# Substitutions in a nanobody designed against a bacterial DUF1579 protein

The target was a bacterial DUF1579 domain-containing protein, or possibly one domain of it: MSTHARFGFRAAVCFLVLGGLMPSWAQSAPCDQPEARQFDFWAGKWDVYEKGEQVGFNHISIIQGGCTLLEEYHGVKGPFEGKSFNYYDPSDTSWHQVWVDNSGTRLHLVGGFDGERMVMSGSRLSKGAAVIDRIAWTPHPDGTVRQVWDYSRDEGKTFTIVFDGLYRPHPDGSD

The starting binder was a nanobody (VHH): QVQLVESGGGLVQPGRSLRLSCAASGYSVIGLSMAWYRQAPGKQRELVASINLNGIINYADSVKGRFTISRDNGKNTVYLQMNSLKPEDTAVYYCNVMYFNYWGQGTQVTVSS

The site lay mainly on the target's strands, where Trp99, Trp149, Val162 and Phe163 offered nonpolar surface, and extended to loops bearing Lys77, Phe80, Ser103 and Lys127. All structures and binding effects described here were computational predictions, not measurements.

Numbering is sequential along each chain and follows no antibody scheme. Substituted residues belong to the binder, and the residues they touched belong to the target. Each trial was compared with the parent sequence, the best design up to that point.

## CDR1 and CDR3 at the nonpolar surface

Trial 1 changed valine 29 to asparagine in CDR1, where the valine only grazed Val162. Weaker binding was computed. The variant had no reliable pose, and so slight an original contact did not explain the result.

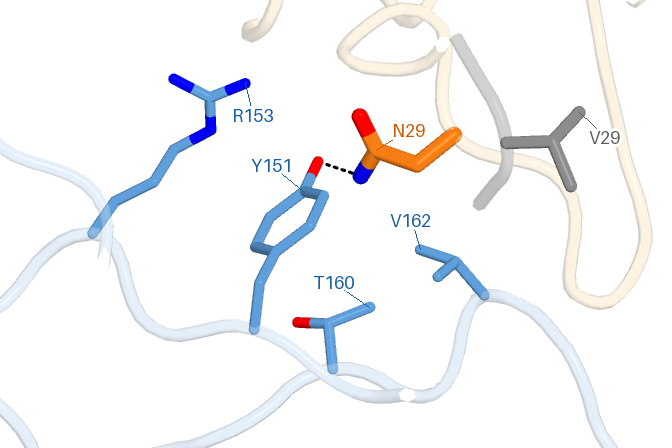
Valine 29 to asparagine near the target's Tyr151 and Val162, with the old side chain gray, the new one orange and target residues blue. Throughout, dashed lines are the polar contacts of just the one model drawn; the text follows the consensus of the predictions, so the two can differ.

Trial 2 changed methionine 98 to leucine in CDR3, where the methionine rested against Phe80 and Ser103. The variant showed a predicted loss in affinity and could not be placed with confidence. Leucine is also nonpolar, so the methionine's slender, flexible shape may have mattered.

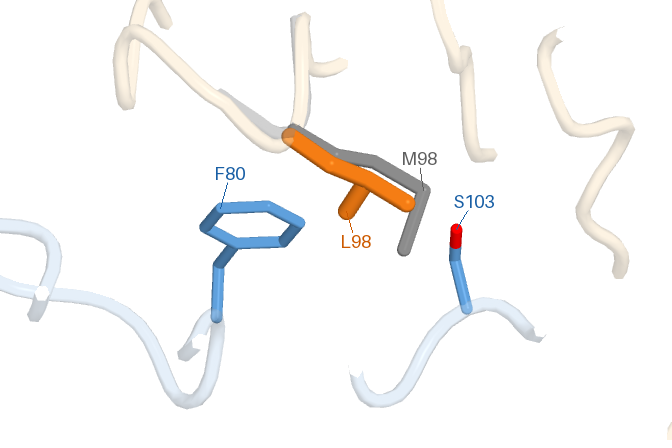
Methionine 98 to leucine beside the target's Phe80 and Ser103.

Trial 3 changed leucine 32 to isoleucine, replacing a CDR1 side chain that contacted Trp149 and Val162. This binder was a weaker predicted hit than the parent sequence, and its position was uncertain. Isoleucine branches closer to the backbone, which perhaps suited this surface less well.

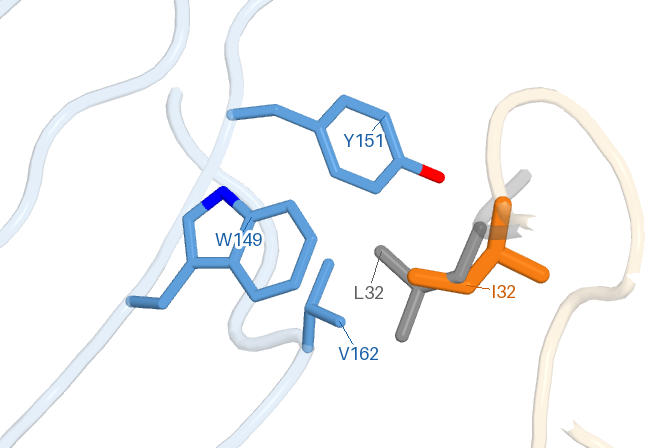
Leucine 32 to isoleucine beside the target's Trp149 and Val162.

## CDR2 and the flanks of the site

Trial 4 changed leucine 53 to glutamine. This CDR2 leucine lay against Thr105, Leu107, Arg124 and Trp149, and its backbone hydrogen-bonded to Arg124. Predicted affinity declined, and no dependable pose emerged. A polar amide was probably a poor match for these largely nonpolar contacts.

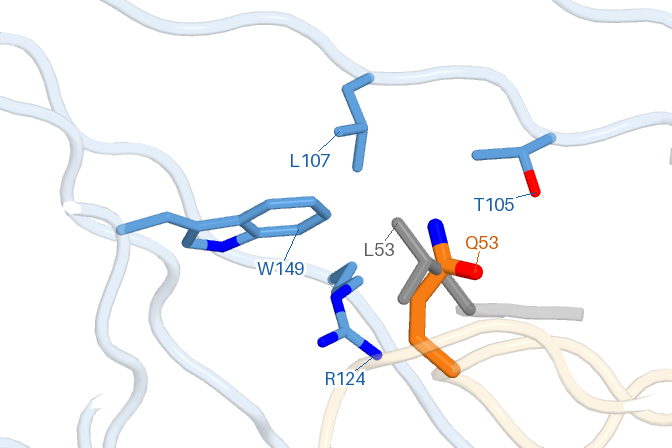
Leucine 53 to glutamine, overlaid on the parent's pose, near the target's Thr105, Leu107, Arg124 and Trp149.

Trial 5 changed the same leucine 53 to valine, starting from the same contacts. The result was a worse predicted binder, again without a trustworthy pose. Valine may have been too short to span the surface that leucine covered.

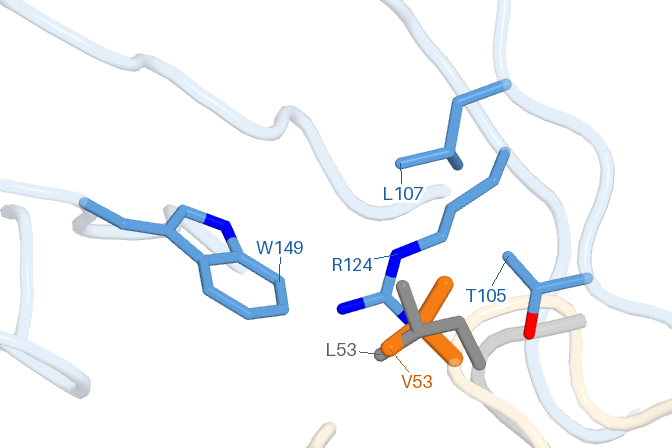
Leucine 53 to valine among the target's Thr105, Leu107, Arg124 and Trp149.

Trial 6 changed tyrosine 102 to aspartate in CDR3, where the tyrosine leaned on Val55. Computed binding was weaker, and the placement was doubtful. Aspartate removed the ring and may have brought a negative charge too near the target's Glu50 and Glu53.

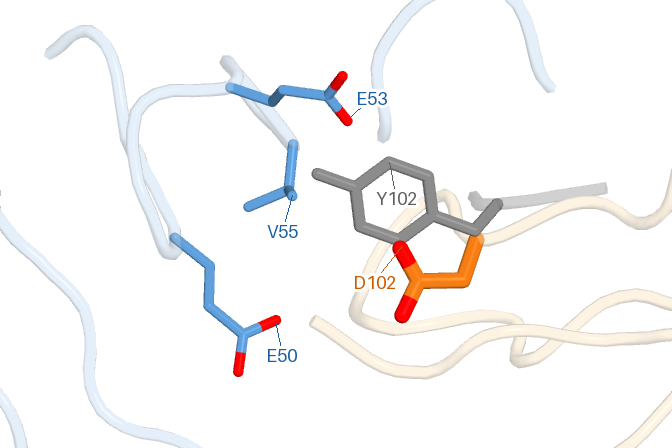
Tyrosine 102 to aspartate near the target's Glu50, Glu53 and Val55.

Trial 7 changed asparagine 54 to isoleucine in CDR2, where the asparagine hydrogen-bonded to the backbone of Arg106. Modelling gave a loss in affinity and no convincing pose. Isoleucine has no polar side-chain group, which may have been part of the cost.

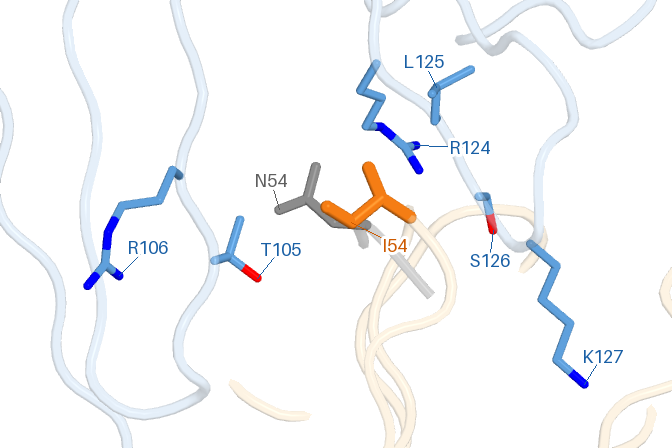
Asparagine 54 to isoleucine, overlaid on the parent's pose, near the target's Arg106 and Leu125.

Trial 8 changed tyrosine 27 to leucine in CDR1. The tyrosine spread across Glu50, Lys51 and the strand from Ile161 to Asp164. The variant was a weaker predicted hit whose placement remained unresolved. Leucine presumably could not cover as much as the flat ring. The parent sequence was still the starting design.

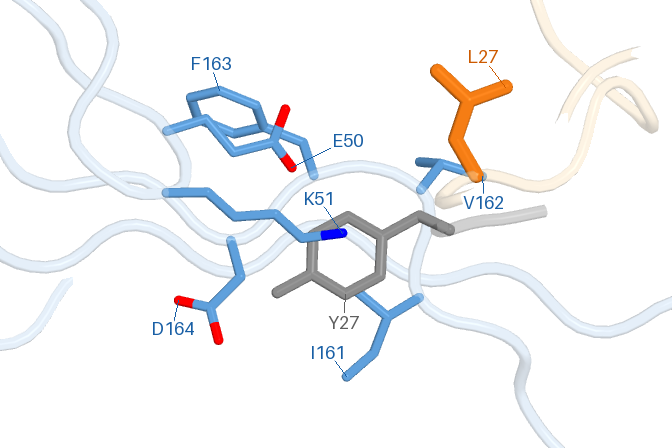
Tyrosine 27 to leucine beside the target's Glu50, Lys51 and Ile161 to Asp164.

## The aromatic cluster and the Arg106 strand

Trial 9 changed tyrosine 99 to methionine in CDR3. The tyrosine sat against Phe80, Trp99 and Trp149 and hydrogen-bonded to Asp101, while its backbone bonded to Tyr73. Predicted affinity improved greatly, and the variant became the parent sequence.

Methionine kept the aromatic contacts and the backbone bond but gave up the bond to Asp101. The binder's Ser28 gained a backbone hydrogen bond to Tyr151, and its Phe100 reached Trp149. A flexible nonpolar chain probably fitted among the rings more easily, letting neighbouring residues settle closer.

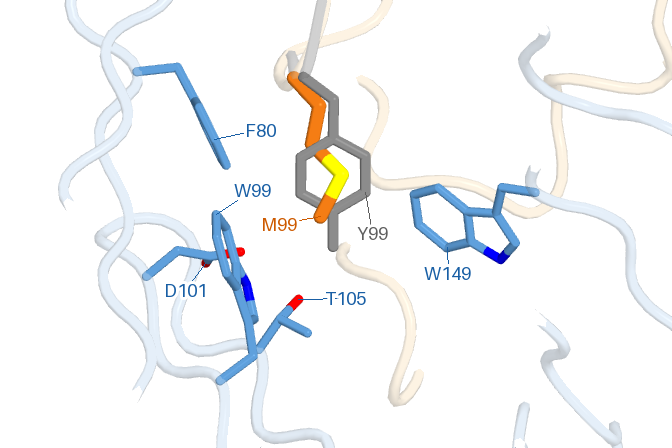
Tyrosine 99 to methionine among the target's Phe80, Trp99, Asp101 and Trp149.

Trial 10 changed asparagine 54 to tyrosine, at the hydrogen bond to the Arg106 backbone. It gave a far worse predicted binder. Tyrosine nevertheless kept that bond and added packing on Arg106. The binder's Gln1 met Lys51, while its Phe100 left Val55. These contacts did not explain so large a drop, but they suggested that the bond alone was insufficient.

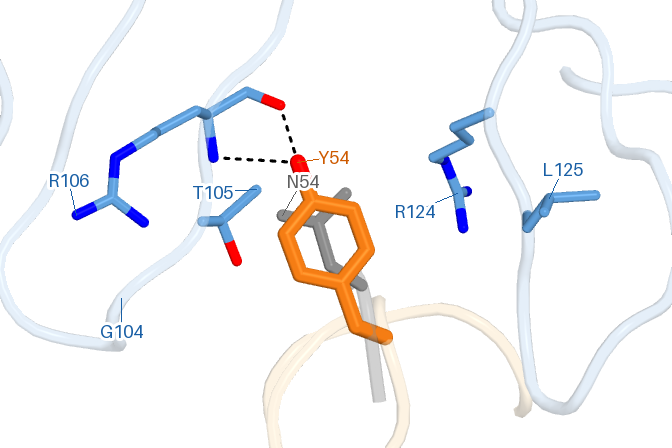
Asparagine 54 to tyrosine near the target's Thr105, Arg106 and Arg124.

Trial 11 changed methionine 98, which contacted Phe80 and Ser103, to proline. Weaker binding was computed. Proline retained only Phe80. The binder's Val29 gained contact with Val162, but its Ser28 and Ser33 lost hydrogen bonds to Tyr151 and Ser103, respectively. Like the leucine result, this suggested a need for methionine's reach and flexibility.

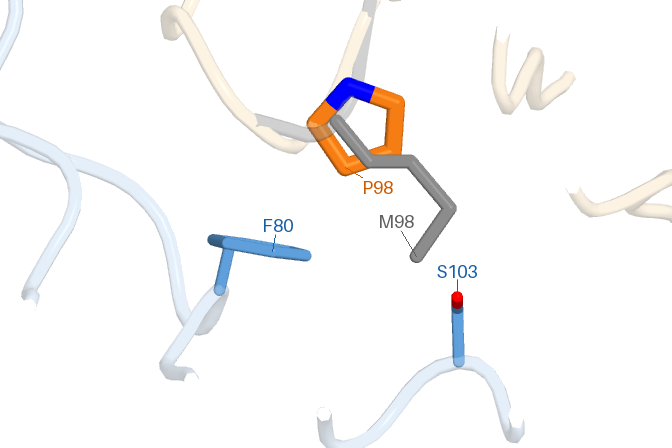
Methionine 98 to proline beside the target's Phe80 and Ser103.

Trial 12 changed asparagine 54 to glycine, removing the side chain at the Arg106 backbone. The variant showed a large predicted loss in affinity. The hydrogen bond disappeared, and glycine merely brushed Leu125, Ser126 and Lys127. Considered with isoleucine and tyrosine, this implied that the position needed both a polar group and a compact fit.

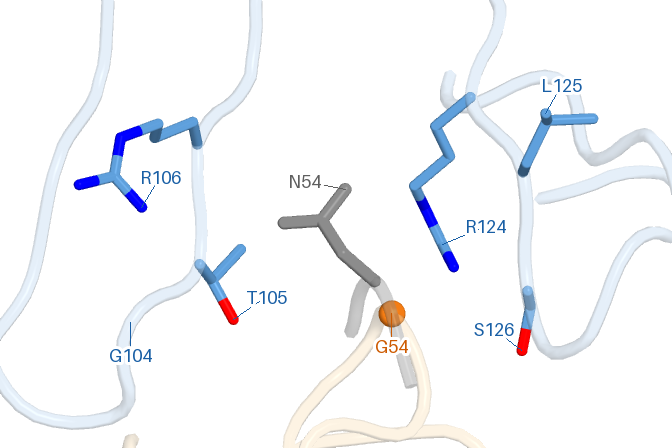
Asparagine 54 to glycine near the target's Arg106, Leu125 and Ser126.

## CDR1 and CDR2 around Trp149

Trial 13 changed leucine 32, the partner of Trp149 and Val162, to valine. This binder was a weaker predicted hit than the parent sequence. Valine lost Trp149 and scarcely reached Val162, and the binder's Tyr27 lost Glu50, Ile161 and Phe163. Both replacements at position 32 branched next to the backbone, so leucine's shape may have helped to seat CDR1.

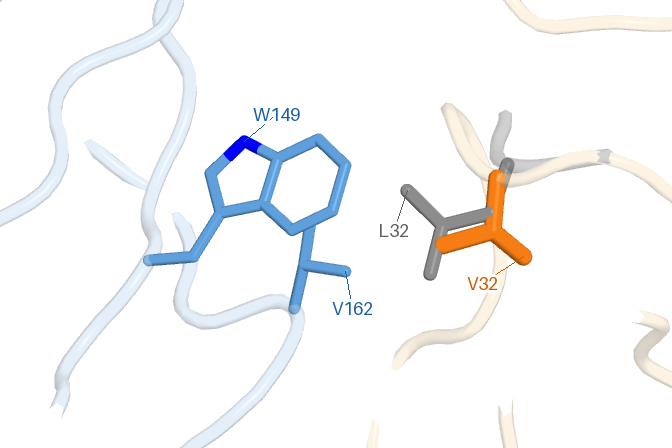
Leucine 32 to valine beside the target's Trp149 and Val162.

Trial 14 changed serine 33 to alanine and asparagine 54 to threonine. The CDR1 serine hydrogen-bonded to Ser103 and Thr105, and the asparagine to the Arg106 backbone. Predicted affinity declined sharply.

Those bonds vanished, leaving alanine faintly in contact with Ser103 and threonine with Leu125. The binder's Tyr27 lost Glu50, Ile161 and Phe163, although it gained a bond to the Val162 backbone, and its Asn101 met Val55. The missing polar contacts were a plausible cause, but the cost could not be divided between the substitutions.

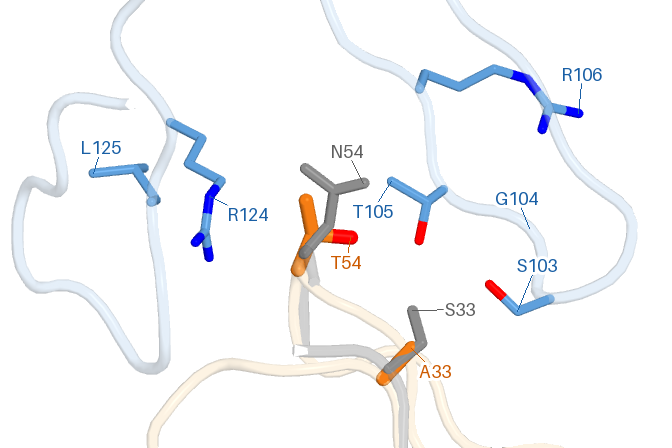
Serine 33 to alanine and asparagine 54 to threonine near the target's Ser103, Thr105, Arg106 and Leu125.

Trial 15 changed leucine 53 to valine, now with methionine at position 99. In this parent the leucine touched Thr105, Arg124 and Trp149, with backbone bonds to the first two. The result was a worse predicted binder. Valine kept everything except Trp149, while the binder's Phe100 also lost Trp149 and its Ser28 lost the bond to Tyr151. The shorter side chain apparently left the tryptophan out of reach.

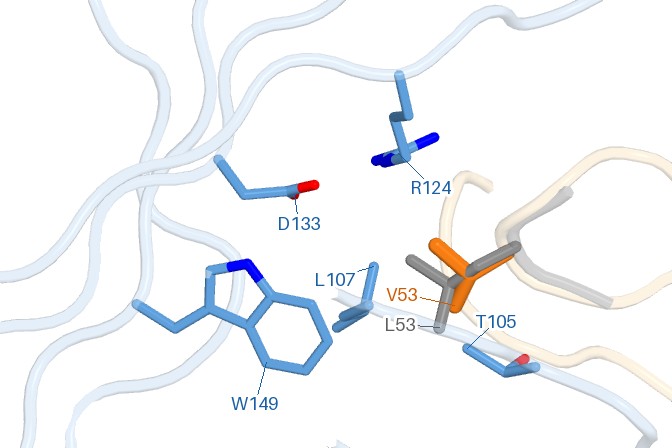
Leucine 53 to valine near the target's Thr105, Arg124 and Trp149.

Trial 16 changed leucine 53 to methionine, from the same contacts with Thr105, Arg124 and Trp149. Tighter binding was computed, and the substitution was carried forward. Methionine kept those contacts, reached Leu107 and added a backbone bond to Ser126. The binder's Ser28 formed a backbone-to-backbone bond with Ile161, and its Met99 touched Tyr73. Given the glutamine and valine results, length and nonpolar character together probably accounted for the gain.

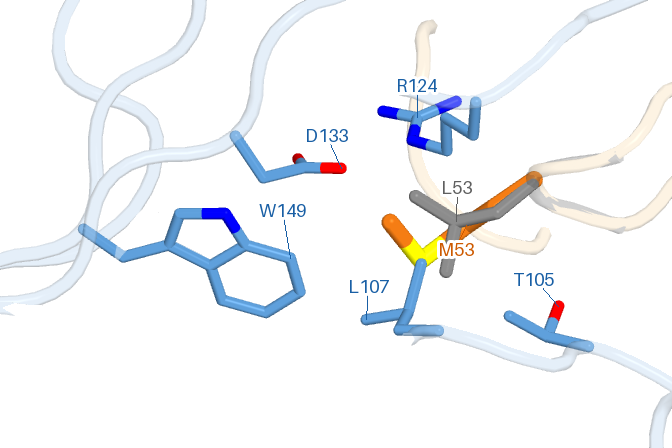
Leucine 53 to methionine among the target's Thr105, Leu107, Arg124 and Trp149.

## The Lys77 and Lys127 loops

Trial 17 changed glycine 55 to aspartate in CDR2 and asparagine 101 to serine in CDR3. The glycine lay only loosely against Ser126 and Lys127, and the asparagine hydrogen-bonded to the backbones of Val76 and Lys77. The variant showed a predicted gain in affinity, and both substitutions were kept.

Aspartate packed against Ser126 and bonded to it and to the Lys127 backbone. Serine preserved the bonds to Val76 and Lys77 and added packing on Lys77. In the binder's framework, Arg71 exchanged its bond to Ser126 for a backbone bond to Lys127, and Trp103 bonded to the Lys77 backbone. The binder's Ser28 and Met53 lost their bonds to Ile161 and Ser126, respectively. Small polar side chains probably suited these loops, although neither substitution was tested alone.

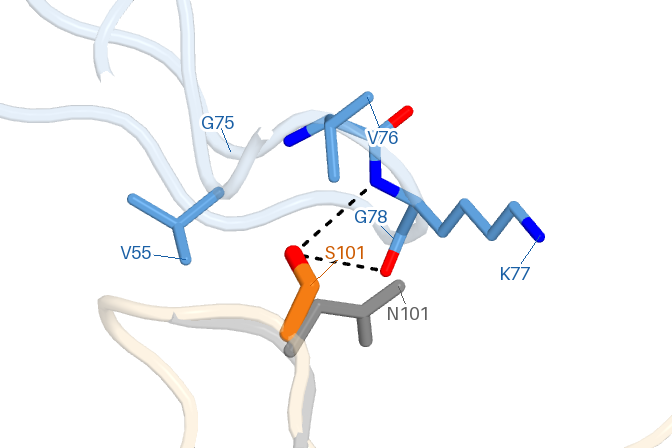
Asparagine 101 to serine beside the target's Val76 and Lys77.

## The complex as a whole

The best design carried Met53, Asp55, Met99 and Ser101. Its interface was modelled with confidence, and it was predicted to bind far better than the starting design.

Its sequence was: QVQLVESGGGLVQPGRSLRLSCAASGYSVIGLSMAWYRQAPGKQRELVASINMNDIINYADSVKGRFTISRDNGKNTVYLQMNSLKPEDTAVYYCNVMMFSYWGQGTQVTVSS

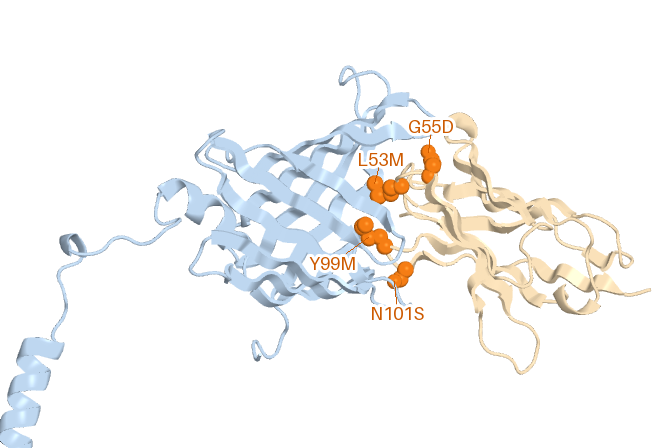
The final complex, with the target pale blue, the binder pale orange and the side chains that differ from the start as orange spheres.

The predictions favored long, flexible, nonpolar side chains at the centre of the site: the binder's Met99 among the target's Phe80, Trp99 and Trp149, Met53 against Leu107 and Trp149, and Met98 on Phe80. They also favored keeping the binder's Leu32 on Trp149 and Val162, its Val29, and the rings of its Tyr27 and Tyr102. At the polar edges they favored the binder's Asn54 at the Arg106 backbone, and Asp55 with Ser101 as a pair. Its Ser33 was replaced only alongside Asn54, so the case for keeping it was less certain.

The predictions argued against valine or isoleucine at binder position 32, valine or glutamine at 53, leucine or proline at 98, aspartate at 102, and every replacement tried for Asn54.